# An antibody Fv against the RNA-binding protein KhpA

The starting design is an antibody Fv that sits across helices, strands and a loop of the bacterial RNA-binding protein KhpA.

Target: MKEFVEYIIKSLVEHPEDVSVSESTGEKSIVLEIRVKESDIGLVVGRQGNTIMSVRRLVNAVGRKQGKTVRVSIIE

Starting design: VH: QVQLVQSGAEVKKPGASVKVSCKAFGYTFNSYLMHWVRQAPGQGLEWVGWIILYSGITNYAQKFQGRVTMTRDTSISTAYMELSRLRSDDTAVYYCARKSFSASGDVIWGQGTMVTVSS VL: DIQMTQSPSSVSASVGDRVTIACRASESVDDYLNWYQQRPGKAPQLLIYAADKLASGVPSRFSGSGSGTDFTLTINSLQPEDFATYYCQQDDFGQVTFGGGTKLEIK

Modelled complex:
């Protein structure tokens, strides 16, 4: 799931070379941390937050098949 | 230290506009979201919107669409909220609140600005 | 918009009591749920983020639980400084909403 999110984020931003996604898996949760250049945070969030909300909904649908909640964070 | 200092209290007539400022001290201004939250006397908290300080991208509560404008001036580390066509039920304390983009507990609030709308 | 319903709207309790406050979302907010404390005349202060994580400097007598739509804030062994109003808030970068608040009063 981290590679999929990384591919999408790289396609959305102006500086794909600064994109990285890390994944941490716990017993009941998965944490995805999205690292982007500061100037690209707005492109990841999108108007009214719609882009990042769509990403969150997608990864949570995948996580629910594994019985886990997925948290998505944007790191400076 | 890290703090947000808001502009002083305002008294306005119905139909006017108000612009509240929120100046940041002690941190890199651009790296955060700025939320605006209001509270009418004796009432609960109500979200007005947020602005991404680096880009100027905004998200407003639907109730305020068409009446609120959030901006910032990065050269003076200041965020603004302007509310137009004021009504008496816009009387409230207006807060700015800085939040990080991470899922952390990093939230700083301004002291609040009382806006009174009366005829 | 996601509606956040808090209950009760007020509660009277004594120092040393255990108090539980509920918050229900109209649709899943996963764990993007925060709790705030507000003393009269002051700005709100964050208590709990991500449903169950204590903010920095918050006493361990505060705890949060829940995920999805049903959340609780628990205060164990109530102290005099805990008499305040408590708000839940969902915040997932979209539309942000607060619960109606729960006023905690000394009996």
């Amino acid at each position: 799931m981290k590679e999929f999110v990384e591919y999408i984020i790289k396609s959305l931003v102006e500086h794909p070379e600064d994109v990285s996604v890390s994944e941490s898996t716990g017993e009941k949760s998965i944490v995805l941390e999205i690292r982007v250049k500061e100037s690209d945070i707005g492109l990841v969030v999108g108007r009214q937050g719609n882009t990042i909300m769509s990403v969150r909904r997608l990864v949570n649908a995948v996580g629910r098949k594994q019985g886990k909640t997925v948290r998505v964070s944007i790191i400076e | 230290q890290v703090q947000l200092v808001q502009s002083g209290a305002e008294v306005k007539k119905p139909g006017a506009s108000v612009k509240v400022s929120c100046k940041a001290f002690g941190y890199t201004f651009n790296s955060y979201l700025m939320h605006w939250v209001r509270q009418a006397p004796g009432q609960g908290l109500e979200w007005v919107g947020w602005i991404i300080l680096y880009s100027g991208i905004t998200n407003y509560a639907q109730k305020f669409q068409g009446r609120v404008t959030m901006t910032r001036d990065t050269s003076i580390s200041t965020a603004y909220m302007e509310l137009s066509r004021l009504r008496s039920d816009d009387t409230a304390v207006y807060y700015c609140a800085r939040k990080s983009f991470s899922a952390s507990g990093d939230v700083i609030w301004g002291q609040g600005t009382m806006v009174t709308v009366s005829s | 918009d996601i509606q956040m319903t808090q209950s009760p709207s007020s509660v009277s309790a004594s120092v040393g009591d255990r108090v539980t406050i509920a918050c229900r979302a109209s649709e899943s907010v996963d764990d993007y749920l925060n709790w705030y404390q507000q003393r009269p005349g002051k700005a709100p202060q964050l208590l709990i983020y991500a449903a169950d994580k204590l903010a920095s400097g918050v006493p361990s007598r505060f705890s949060g639980s829940g995920s999805g739509t049903d959340f609780t804030l628990t205060i164990n062994s109530l102290q005099p400084e805990d008499f305040a109003t408590y708000y839940c808030q969902q915040d997932d970068f979209g539309q942000v909403t607060f619960g109606g608040g729960t006023k905690l009063e000394i009996k």

Numbering is sequential along each chain. Antibody residues are marked heavy or light, and all others belong to the target. Heavy CDR2 lies along the stretch from E38 to G49, while heavy CDR3 reaches I41 and the strand carrying I74. The light chain covers the helix around R56 and the strand residue R71. All structures and binding effects here are computed, not measured.

## 1. Light D92→G

Light D92 rests against M53 and hydrogen-bonds to R56 through its backbone. With glycine, computed binding is about the same, and the starting design remains the current lead. Only a faint contact with R56 survives, suggesting that the aspartate contributes little overall.

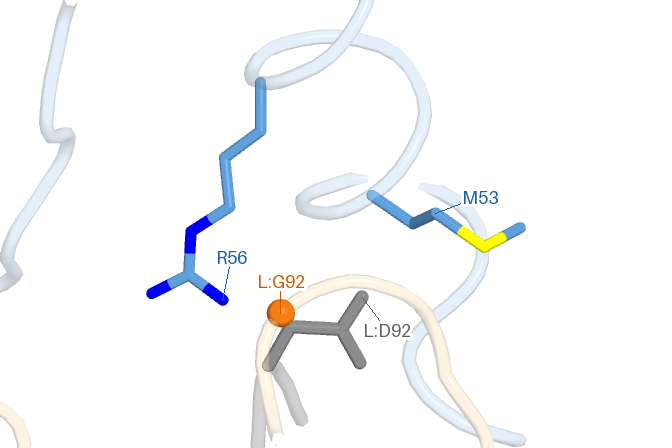
Light D92→G near M53 and R56, with the old side chain gray, the new residue orange and target residues blue. In every panel, a dashed line is a polar contact in that particular model; some don't hold up in repeat predictions, and the text doesn't count them.

## 2. Heavy I57→Q

Heavy I57, in CDR2, lies against the helix residue G42. The glutamine variant is expected to be a stronger binder and becomes the current lead. It keeps the G42 contact, while heavy S31 loses a backbone hydrogen bond to E38. These contacts do not explain the gain, though a long, polar side chain may suit the exposed backbone nearby.

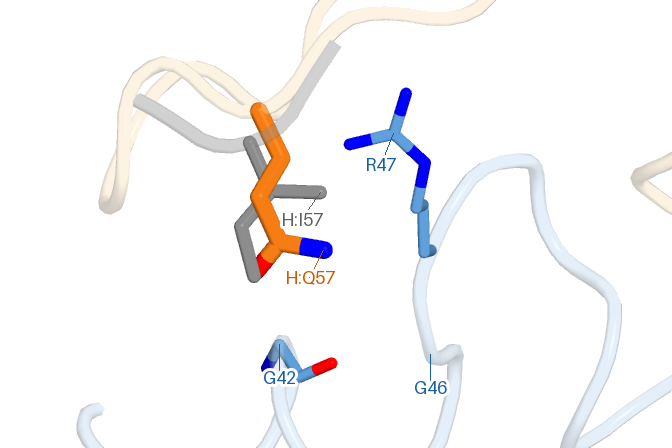
Heavy I57→Q with G42, G46 and R47.

## 3. Light D31→N

Light D31, in CDR1, touches T69 and holds R71 through a salt bridge and a backbone hydrogen bond. Asparagine leaves predicted binding essentially unchanged and is not kept. It only grazes T69, V70 and R71, and heavy W50 loses contact with G49. The salt bridge appears dispensable here.

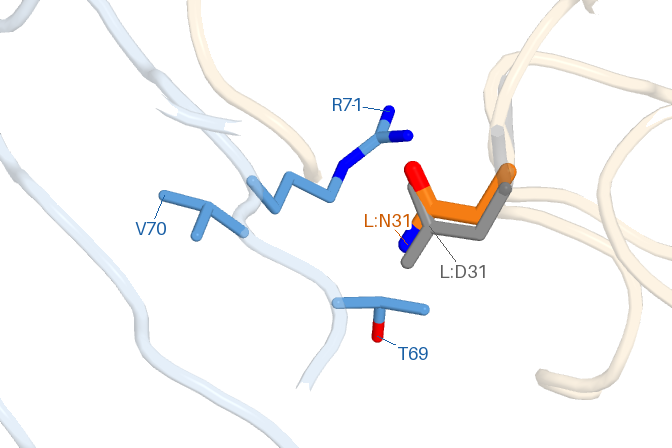
Light D31→N beside T69, V70 and R71.

## 4. Heavy F101→I

Heavy F101, in CDR3, nestles among the hydrophobic I41, V45 and I74. Isoleucine is predicted to diminish binding. It reaches I41 and I74 but misses V45, while heavy S102 gains a backbone hydrogen bond with I74. The smaller, branched side chain probably covers this patch less well than the ring.

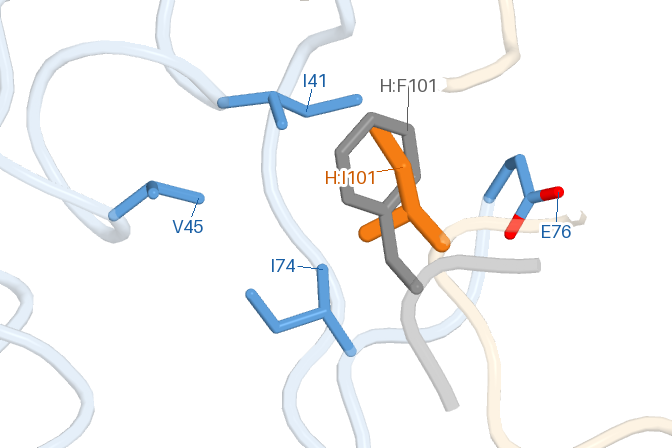
Heavy F101→I with I41, V45, I74 and E76.

## 5. Light D30→Y

Light D30, in CDR1, contacts N60 and forms a salt bridge with R64. Tyrosine is predicted to boost binding and joins heavy Q57 in the current lead.

The N60 contact persists without the salt bridge, and light F93 reaches V45. Heavy W50 leaves G49, and the hydrogen bonds from heavy N59 to Q48 and light D92 to R56 disappear. A broad ring against the helix may outweigh these losses.

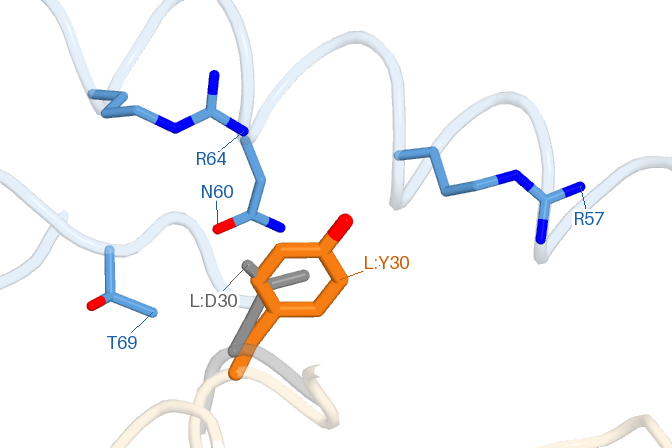
Light D30→Y with R57, N60, R64 and T69.

## 6. Heavy Q57→S

In the current lead, heavy Q57 touches G42 and hydrogen-bonds to the backbone of G46. Computed binding goes down sharply with serine. It makes no lasting target contact, probably because it is too short. Heavy W50 gains contacts with Q48 and G49, and light D92 regains its bond to R56, without making up the difference.

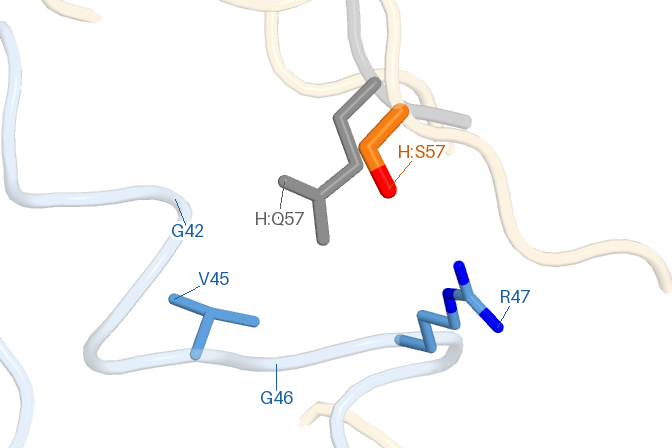
Heavy Q57→S near G42, V45, G46 and R47.

## 7. Heavy W50→Y

Heavy W50, in CDR2, presses against V45. The tyrosine variant is expected to be a much weaker binder. Its ring only brushes V45 and G49, light F93 also loses V45, and light D31 loses its backbone bond to R71. The larger indole seems necessary to fill the space beside the valine.

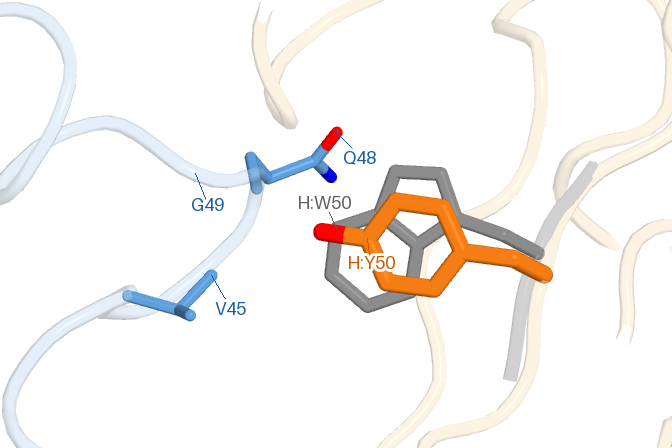
Heavy W50→Y with V45, Q48 and G49.

## 8. Light Y30→H

Light Y30 leans on N60. Histidine in its place is expected to hurt binding. It still meets N60, but R71 loses its contact with light Y32 and its backbone bond with light D31, and now lies near the positive charge of light K53. The cost may therefore arise indirectly, around R71.

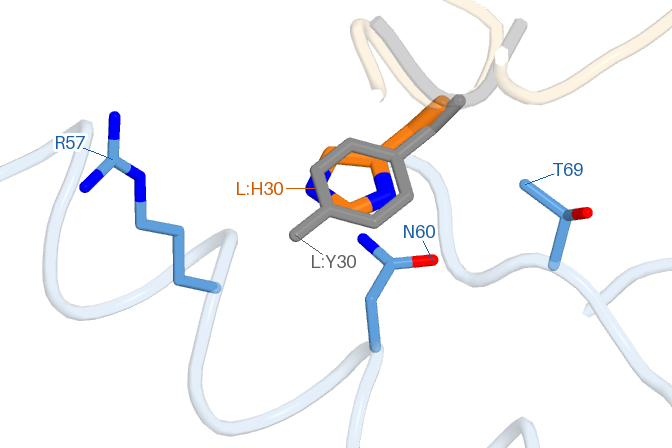
Light Y30→H beside R57, N60 and T69.

## 9. Heavy N59→T

Heavy N59, in CDR2, sits against the loop residue Q48. Threonine is predicted to diminish binding greatly. The Q48 contact remains, while light F93 slips away from V45. Branching close to the backbone may fit poorly, but the contacts do not explain so large an effect.

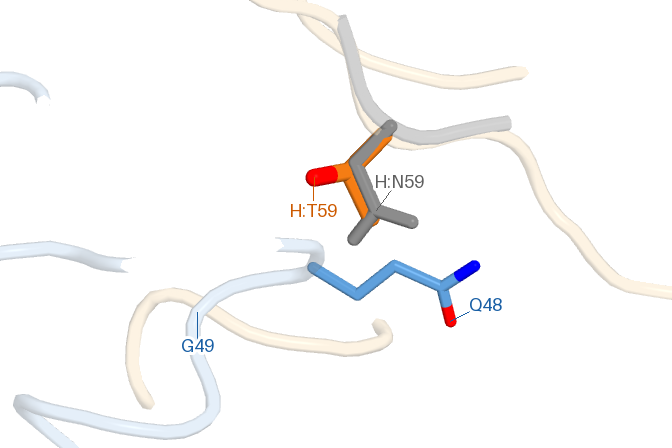
Heavy N59→T with Q48 and G49.

## 10. Heavy F101→L

Heavy F101 spans I41 and I74 in the current lead. With leucine, computed binding goes down steeply. Leucine retains only I41, and light F93 loses V45. Hydrophobic character alone apparently cannot replace the reach and flat face of phenylalanine.

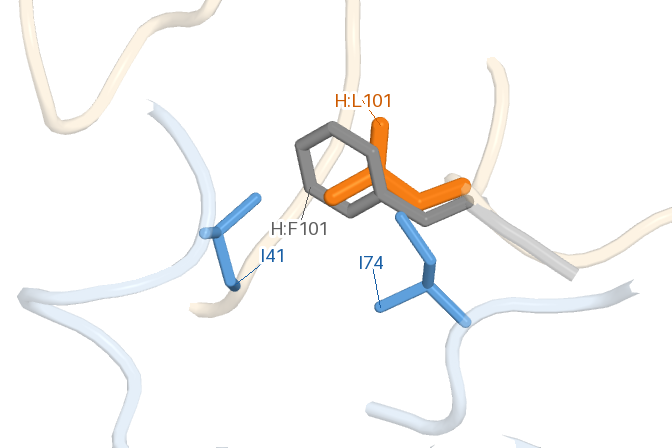
Heavy F101→L next to I41 and I74.

## 11. Heavy F101→A

This substitution trims the side chain bridging I41 and I74 to a methyl group. The variant is expected to be a weaker binder. Alanine meets I75 and E76 instead, and heavy Y32 moves against I74. Hydrogen bonds from heavy S31 to E38 and light D31 to R71 are lost. The antibody seems to resettle, only partly compensating for the missing ring.

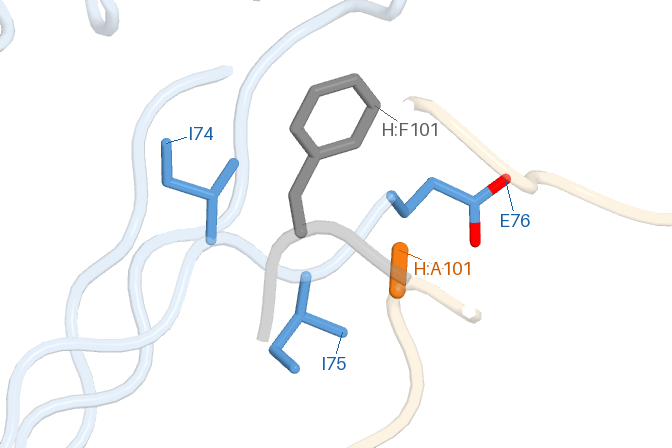
Heavy F101→A with I74, I75 and E76, the old binder laid onto the new pose.

## 12. Heavy F101→I

Isoleucine again replaces the ring lying on I41 and I74, now with light Y30 present. It is expected to hurt binding severely. Both contacts persist, and light D92 regains its backbone bond to R56, so the contacts leave the drop unexplained. A poorer match of shape is plausible.

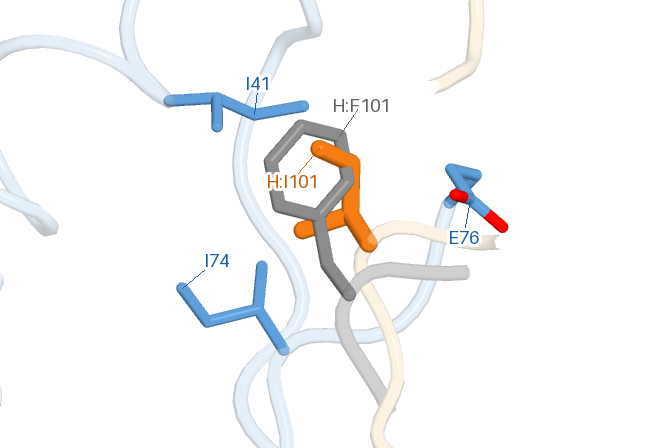
Heavy F101→I near I41, I74 and E76.

## 13. Light D31→N

Light D31, now next to light Y30, holds R71 by a salt bridge and a backbone hydrogen bond. With asparagine, computed binding goes up, and this variant becomes the current lead.

Asparagine lies against T69 and R71, hydrogen-bonds to both and keeps the backbone bond. Light D91 takes up a salt bridge with R71, and light Y30 reaches R56. This substitution makes no appreciable difference in variant 3, whose only other difference is light D30, so the neighboring tyrosine probably helps position the amide.

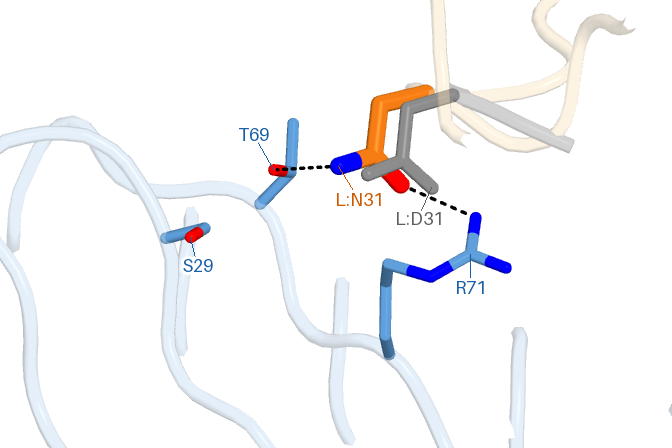
Light D31→N with S29, T69 and R71.

## 14. Heavy F101→T

Heavy F101 now pairs its backbone with that of I74, besides touching I41 and I74. Threonine is predicted to diminish binding sharply. It merely skims E76, and hydrogen bonds vanish between heavy S102 and I74, heavy A103 and S73, and heavy S31 and E38. Although heavy Y32 gains I41 and light F93 gains R56, a small polar residue seems unable to anchor CDR3 to the strand.

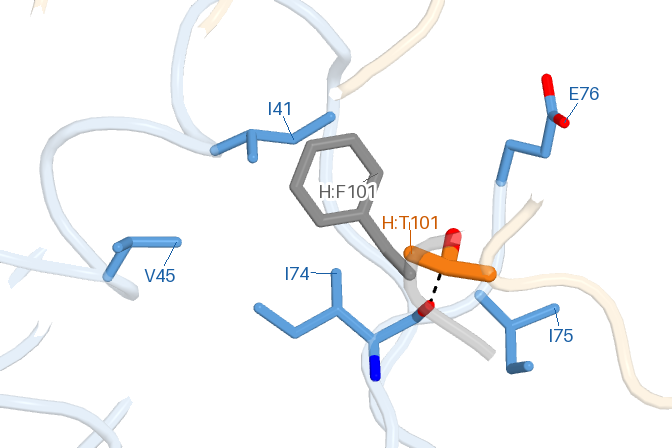
Heavy F101→T with I41, V45, I74, I75 and E76.

## 15. Heavy F101→L

With light N31 in place, leucine replaces the phenylalanine that contacts I41 and I74. Computed binding goes down. Leucine preserves both contacts and the backbone pairing, and heavy S31 gains contacts with E38 and E76. However, heavy A103 loses its bond to S73, and light N31 loses part of its hold on R71. The ring may help align the antibody along the whole strand.

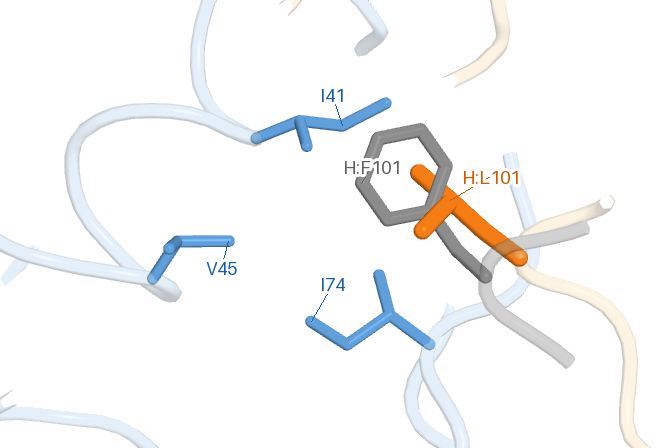
Heavy F101→L among I41, V45 and I74.

## 16. Heavy Q57→T

Heavy Q57 still lies on G42 and bonds to the G46 backbone. The threonine variant is expected to be a far weaker binder. It scarcely reaches either glycine, which, as with serine, points to insufficient length. Other antibody residues gain contacts at Q48, G49 and R56, but heavy A103 and light N31 lose bonds to S73 and T69, respectively, and light Y30 leaves R56.

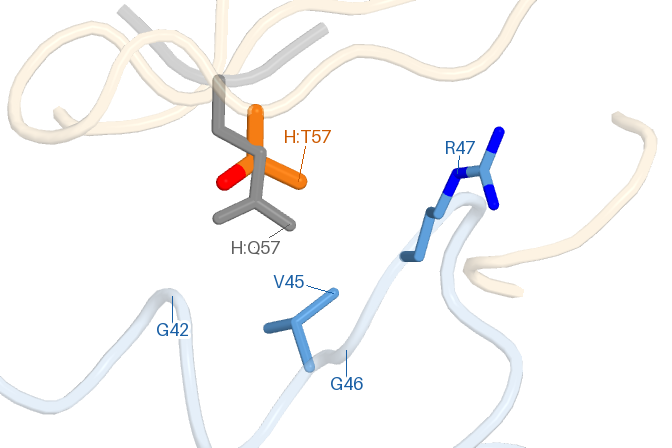
Heavy Q57→T near G42, V45, G46 and R47.

## What KhpA wants from a binder

The best design is variant 13, which carries heavy I57→Q, light D30→Y and light D31→N. It is predicted to bind far better than the starting design, and its interface is modelled with confidence.

Final design: VH: QVQLVQSGAEVKKPGASVKVSCKAFGYTFNSYLMHWVRQAPGQGLEWVGWIILYSGQTNYAQKFQGRVTMTRDTSISTAYMELSRLRSDDTAVYYCARKSFSASGDVIWGQGTMVTVSS VL: DIQMTQSPSSVSASVGDRVTIACRASESVYNYLNWYQQRPGKAPQLLIYAADKLASGVPSRFSGSGSGTDFTLTINSLQPEDFATYYCQQDDFGQVTFGGGTKLEIK

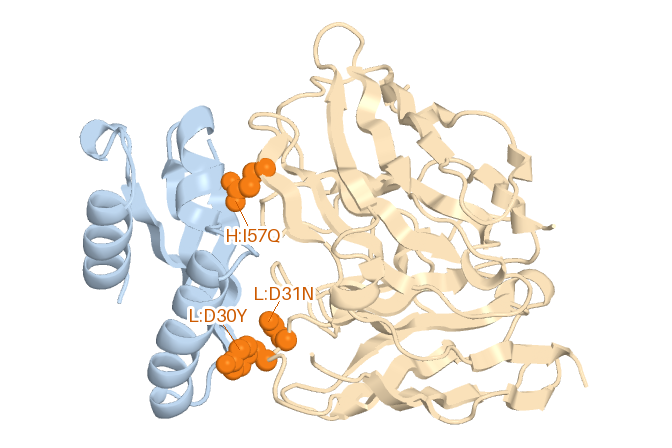
The final complex, with the target pale blue, the binder pale orange and side chains that differ from the start as orange spheres.

The predictions favor large aromatic side chains over the target's hydrophobic surface: heavy F101 on I41 and I74, heavy W50 on V45, and light F93, which is not varied here, on V45, I52 and M53. Alongside them, the backbone of heavy CDR3 hydrogen-bonds to S73 and I74.

Around this core, they favor amides of the right reach: glutamine at heavy 57 for the G46 backbone, asparagine at heavy 59 against Q48, and asparagine at light 31 for T69 and R71. The last is favored in company with tyrosine at light 30, which covers R56, N60 and T69.

The predictions argue against smaller or nonaromatic residues at heavy 101, tyrosine at heavy 50, short side chains at heavy 57, threonine at heavy 59 and histidine at light 30. Light 92 tolerates losing its side chain. Despite the nearby arginines, well-fitted neutral residues at light 30 and 31 are expected to serve better than acidic ones.